# Shaping a nanobody interface against a ferredoxin

The target is a ferredoxin from Hyphomonadaceae: MAYRIHIHRRSTHWAKPSEGNITLDEVKALALKYPYLDFVEREERVGIGQCCGGKVCWTDDNILMGFQFAEGQLTADYVDDETVCRALYLAGLLKAKVQGDEGEFYRAGADGVEHYKS

The starting binder is a nanobody (VHH) of 121 residues: QVQLQESGGGVVGPGGSLRLACAFSGRTSGLQKMAWFRQTPGEERDFVAAIFMSDDFTSYGDFVEGRFTITRDNAKNTVNLQMNFLKPEDTADYYCAAFKLLSSGYLADYWGQGTQVTVSS

In silico complex, binder last:
Amino acid sequence: MAYRIHIHRRSTHWAKPSEGNITLDEVKALALKYPYLDFVEREERVGIGQCCGGKVCWTDDNILMGFQFAEGQLTADYVDDETVCRALYLAGLLKAKVQGDEGEFYRAGADGVEHYKS
Amino acid sequence: QVQLQESGGGVVGPGGSLRLACAFSGRTSGLQKMAWFRQTPGEERDFVAAIFMSDDFTSYGDFVEGRFTITRDNAKNTVNLQMNFLKPEDTADYYCAAFKLLSSGYLADYWGQGTQVTVSS
Repeated sequence: MAYRIHIHRRSTHWAKPSEGNITLDEVKALALKYPYLDFVEREERVGIGQCCGGKVCWTDDNILMGFQFAEGQLTADYVDDETVCRALYLAGLLKAKVQGDEGEFYRAGADGVEHYKS
Repeated sequence: QVQLQESGGGVVGPGGSLRLACAFSGRTSGLQKMAWFRQTPGEERDFVAAIFMSDDFTSYGDFVEGRFTITRDNAKNTVNLQMNFLKPEDTADYYCAAFKLLSSGYLADYWGQGTQVTVSS
């Protein structure tokens, strides 16, 4: 099972959807505003049928490194130091938090990226 | 590869209107969005307007304040920028950009050569 990070506005990324979800329109507007970002439509299965969704990606990178939008959150499946930095950048623009699968939250520190439990 | 050709720039008085067009051609499968940016010498590029090719969702730079409209014409393979109520501060080179998902999984951007808009003071 791959380690993932999530950009969300909840208390934890596994909490129920609530007011303050990241909306698809917000994500699309963000990707339109910045020339180095794109939003690429990708089907994401929710329940029984197919549904609309997509990835927020940097235009100078591979789509595999992008952040999949689903259920009010953005999720990256491939995580390294650069991906965490990009997640923090997106979270700043979205007034959101970055959290890993082990429950740790990320933030920018004096000497680089830090993580903590809350 | 995608080729872009801007047209419609020129000189206009304050309060005037211009309509820019960006013709796109070439290998356009995978085209995700198209955008207009502007630049004055010594400045960074400013986002003007953009449109998603799948559903025509649009967004505009804050300075536009409802004065500009981006549209597309599928029959002519163009994306157009209608600019109304032009001000001297709208003077800039206007660039069309296209963003495409390659079969390799990488994203690519393509830029036109620009068209000058001058709003005389």

The site spans a target helix bearing D25, K28 and L32, a loop and strand running from P35 to E41, and a neighboring segment from C57 to I63. The nanobody's CDR2 loop and framework cover the helix, CDR1 lies by target D38, and CDR3 reaches across to I63. Residues are numbered sequentially along each chain, without an antibody numbering scheme.

All structures here are models, so every effect on binding is a prediction rather than a measurement. Each step mutates the template, meaning the best design so far.

## CDR2 beside the target's helix and strand

Step 1 makes S54V in CDR2, where the serine hydrogen-bonds to target E41. The mutation is expected to reduce affinity. The variant cannot be placed reliably on the target, but valine has no hydroxyl to offer the carboxylate, which may account for the loss.

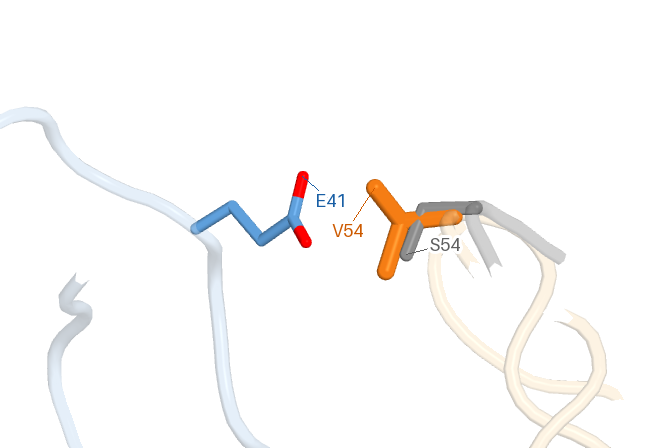
S54V is laid onto the template's pose near target E41, with the old side chain in gray, the new one in orange and target residues in blue. These views use one predicted model apiece and draw its polar contacts as dashes; a bond that most other predictions lack is treated as absent in the text.

Step 2, F52Y, adds a hydroxyl to a CDR2 ring that rests against target K28, L32 and F39. The variant scores below the template, and its binding geometry is uncertain. This largely nonpolar spot may have neither room nor a partner for the hydroxyl.

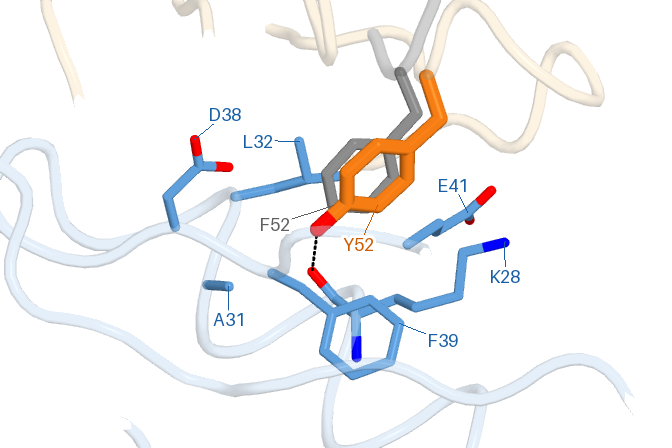
F52Y is shown among target K28, L32, F39 and their neighbors.

## Backbone contacts from CDR3 and CDR1

Step 3 introduces L107A in CDR3. The leucine lies against target V40, C57 and T59, and its backbone hydrogen-bonds to that of target D61. The result is a predicted loss. No dependable pose emerges, though alanine is plausibly too short to cover this surface.

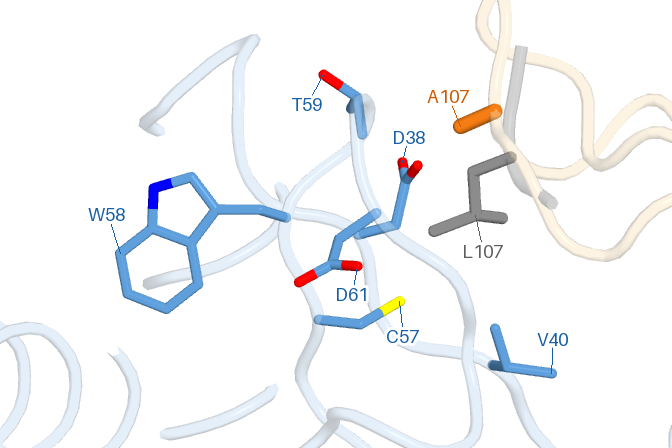
L107A is shown with target residues including V40, C57, T59 and D61.

Step 4 tests K33M in CDR1. This lysine hydrogen-bonds to the backbone of target A31 and L37 while touching L32 and D38. Affinity is expected to fall, and the model leaves the new contacts unresolved. Methionine has a similar reach but cannot donate hydrogen bonds from its side chain, so the lysine's amino group probably matters to the carbonyls near the end of the helix.

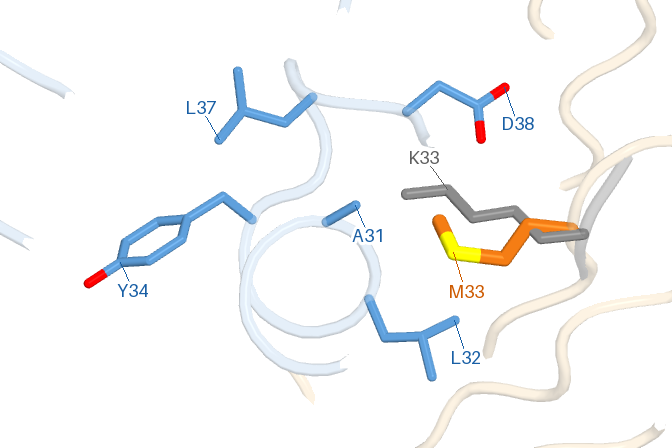
K33M is overlaid on the template's pose beside target A31, L32, Y34, L37 and D38.

Step 5 combines G105R and Y106K in CDR3. The glycine forms a backbone hydrogen bond with target I63, and the tyrosine leans on target D61 and N62. The pair scores below the template and yields no trustworthy pose. Two long cationic side chains may disturb the loop's fit, but their effects cannot be separated.

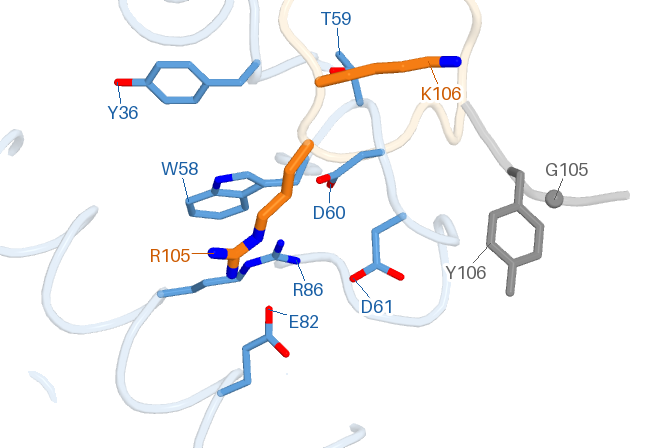
G105R and Y106K are laid onto the template's pose near target residues including W58, T59, D60 and D61.

## Side chains near target K28 and I63

Step 6 makes F52V, replacing the binder ring that meets target K28, L32 and F39. A predicted loss follows, with no clear placement of the variant. Valine is nonpolar but short and branched close to the backbone, so it may fail to reach across the patch.

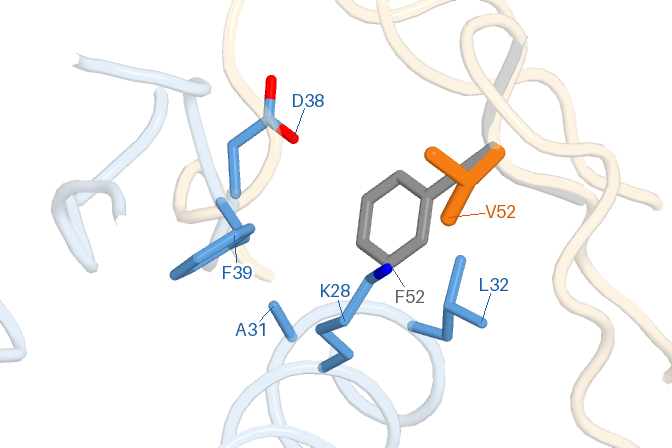
F52V is overlaid on the template's pose with target K28, A31, L32, D38 and F39.

Step 7 introduces D55Y in CDR2. The aspartate forms a salt bridge with target K28, although it also sits near the like charge of target E41. The mutation is expected to reduce affinity. The new contacts are uncertain, but losing the salt bridge may cost more than removing the repulsion saves.

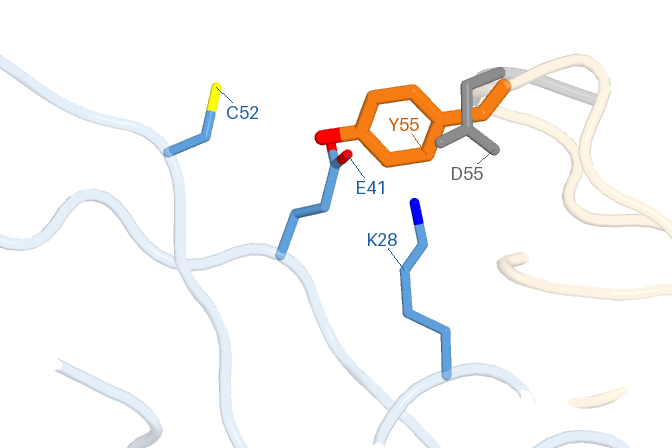
D55Y is laid onto the template's pose near target K28, E41 and C52.

Step 8, G105D, changes only the CDR3 glycine whose backbone pairs with target I63. It scores below the template, without a settled pose. Glycine allows close approaches and backbone angles that other residues resist, which could explain both this result and step 5.

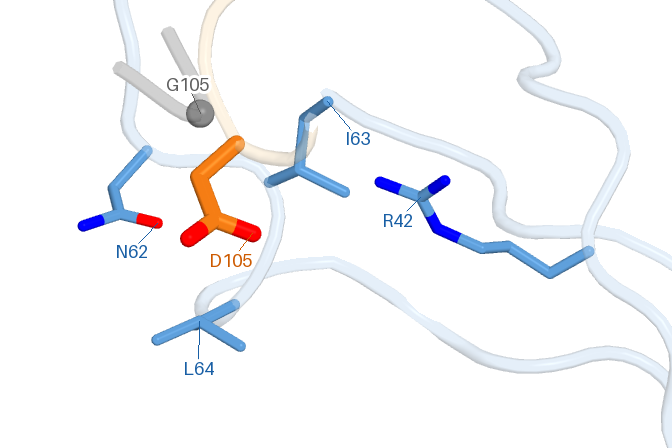
G105D is shown beside target R42, N62, I63 and L64.

Step 9 makes D55E, lengthening the binder acid that pairs with target K28 near E41. The outcome is a predicted loss, and the complex is not modeled reliably. Since the charge is unchanged, its placement seems to matter: an extra methylene could misalign the salt bridge or bring the two acids closer.

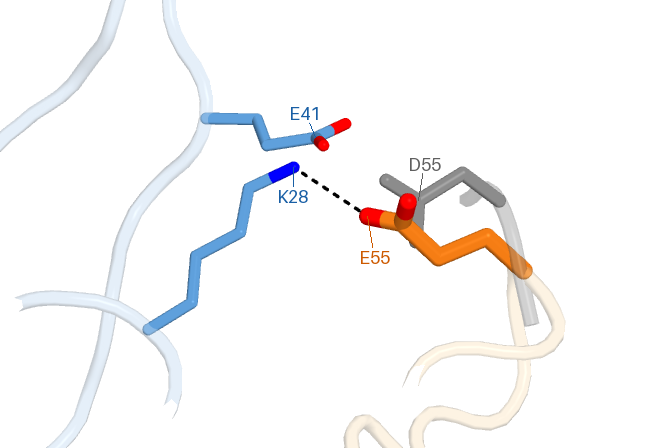
D55E is shown with target K28 and E41.

## The surfaces around target D38 and F39

Step 10 applies Q32T and L107W to the template, which is still the starting design. Binder Q32 in CDR1 touches target D38 and V40, while binder L107 covers target V40, C57 and T59 and bonds to the backbone of D61. The result is a large predicted gain, and the double mutant becomes the template.

Both T32 and W107 now hydrogen-bond to target D38. The tryptophan also lies against target D38, C57, T59 and I63, without the former backbone bond to D61. Elsewhere, binder K33 gains a bond to the backbone of target Y34, binder S59 reaches target A29, and binder L101 meets target V40. The bond from binder S54 to target E41 drops out, as does the contact from binder F99 to target T59. Supplying D38 with hydrogen-bond donors is a likely benefit, but neither mutation can be credited alone.

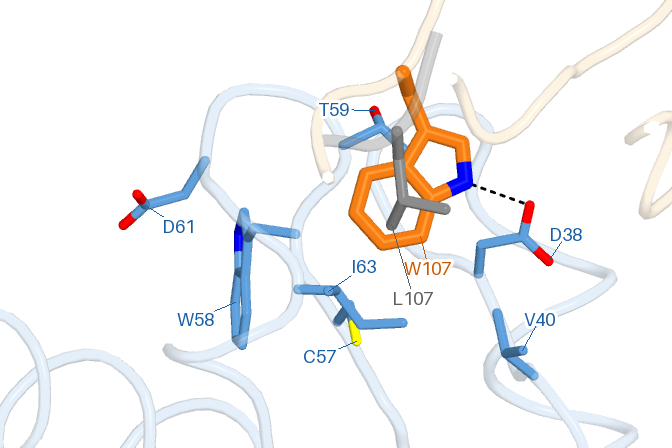
L107W is shown among target D38, V40, C57, T59, I63 and their neighbors.

Step 11 introduces F52L at the binder position facing target K28, L32 and F39. It is expected to enhance affinity and is carried forward. Leucine keeps the same partners, binder K33 adds a bond to the backbone of target L32, and binder D55 is no longer close to target E41 in this model. Taken with the tyrosine and valine results on the earlier template, this suggests a patch suited to a nonpolar side chain longer than valine but less bulky than an aromatic ring.

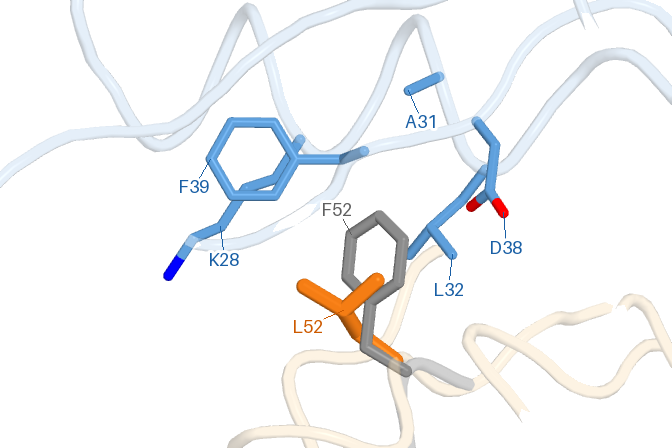
F52L is shown with target K28, A31, L32, D38 and F39.

Step 12 tests W107I. In the current template, the tryptophan hydrogen-bonds to target D38 and touches D38, V40, C57, T59 and I63. The variant scores about level with the template, so W107 stays.

Isoleucine retains contact with target D38, T59 and I63 but lacks the hydrogen bond. Binder F99 regains target T59, while binder L101 loses target V40. The indole's bond thus appears dispensable when T32 is present, and a substantial nonpolar side chain may be enough here.

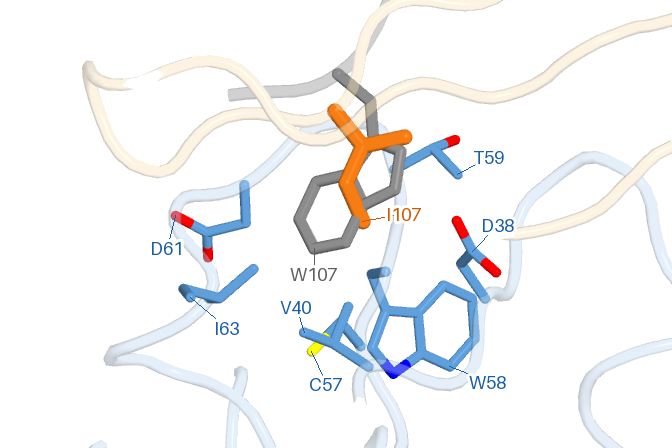
W107I is shown against target residues including D38, C57, T59 and I63.

## The helix face and the loop at target P35

Step 13 makes F57Y in CDR2, where the phenylalanine lies along target D25, K28, A29 and L32. The mutation brings a predicted loss. Tyrosine hydrogen-bonds to the backbone of D25, but both it and binder S59 lose touch with target A29, and binder K33 loses its bond to the backbone of target L32. The new bond may come at the price of a poorer fit along the helix.

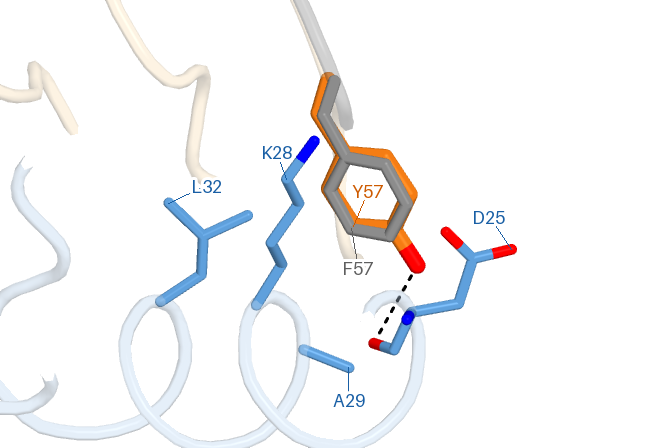
F57Y is shown beside target D25, K28, A29 and L32.

Step 14, F57K, replaces the same helix-facing ring with a flexible cation. This variant scores below the template. Lysine forms a salt bridge with target D25 and still touches K28 and L32, but not A29. Binder D55 again lies near target E41, and binder K33 loses its bond to target L32. As with tyrosine, an added polar interaction seems not to repay the loss of phenylalanine's packing.

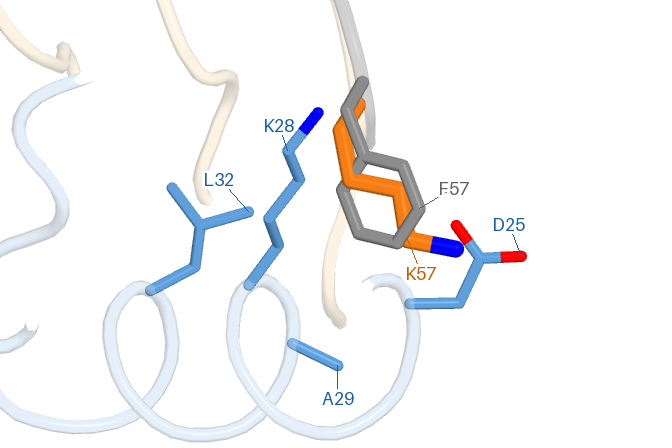
F57K is shown with target D25, K28, A29 and L32.

Step 15 introduces F99T in CDR3, whose ring rests on target P35. It is expected to reduce affinity sharply, and no credible pose is found. Aromatic rings stack well against proline, and a small polar threonine probably cannot stand in. That contact alone does not readily explain the size of the loss, so the ring may also support the shape of CDR3.

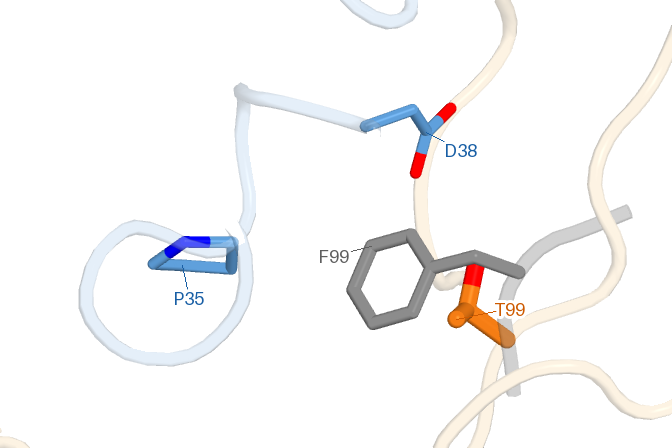
F99T is shown near target P35 and D38.

Step 16 pairs F57Y with S59Y. Binder F57 spans the target helix from D25 to L32, and binder S59 touches target A29 and L32. The pair scores far below the template and cannot be positioned with confidence. Because F57Y alone gives a smaller loss, the second tyrosine probably adds to it, perhaps by crowding the helix.

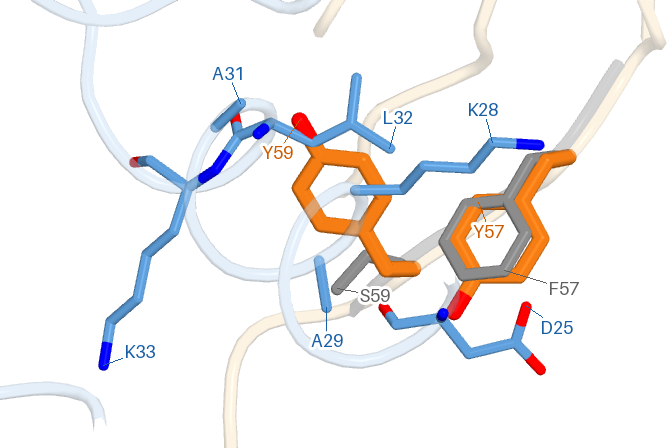
F57Y and S59Y are overlaid on the template's pose along target D25, K28, A29, A31, L32 and K33.

Step 17 makes D109Q in CDR3, where the aspartate has no persistent contact with the target. The mutation gives a predicted gain and joins the template. Glutamine hydrogen-bonds to the backbone of target P35 and to target T59. Its longer, neutral side chain can donate hydrogen bonds as well as accept them, which likely lets it use partners unavailable to aspartate.

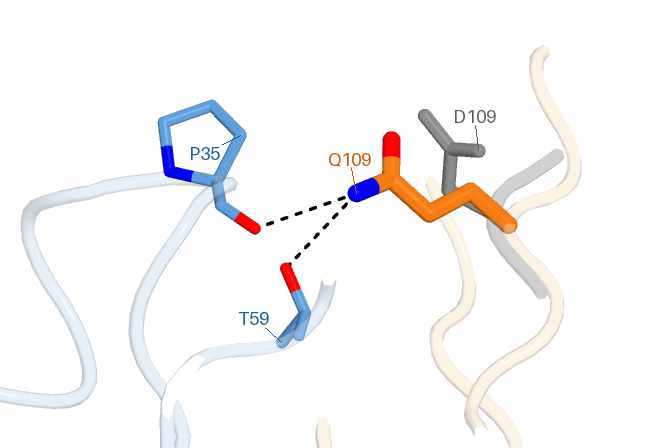
D109Q is shown with target P35 and T59.

## The whole interface

The best design carries Q32T, F52L, L107W and D109Q: QVQLQESGGGVVGPGGSLRLACAFSGRTSGLTKMAWFRQTPGEERDFVAAILMSDDFTSYGDFVEGRFTITRDNAKNTVNLQMNFLKPEDTADYYCAAFKLLSSGYWAQYWGQGTQVTVSS

It scores far above the starting design, and its interface is modeled with confidence. In this model, binder S54 again bonds to target E41 and binder D55 again lies near that acid, so the shifts seen around E41 along the way deserve little weight.

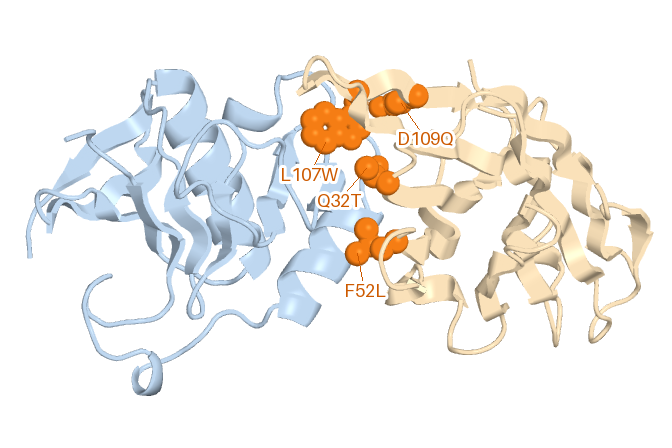
The final complex shows the target in pale blue and the binder in pale orange, with the side chains of Q32T, F52L, L107W and D109Q as orange spheres.

The predictions favor a binder that combines fitted nonpolar packing with well-placed hydrogen bonds. The packing comes from leucine at 52 and phenylalanine at 57 on the target helix, phenylalanine at 99 on target P35, and a substantial hydrophobic residue, tryptophan or isoleucine, at 107.

Among polar groups, they favor binder K33 against the target backbone, S54 beside target E41, the short acid D55 opposite target K28, and Q109 reaching target P35 and T59. Binder T32 facing target D38 belongs to the best combination, although it is never tested alone. Glycine at 105 is best retained for its backbone pairing with target I63.

The changes to avoid are short side chains at 52, 99 or 107, polar additions at 52 or 57, and probably extra bulk at 59. On this target, a new hydrogen bond or salt bridge is not predicted to help when it comes at the expense of packing along the helix.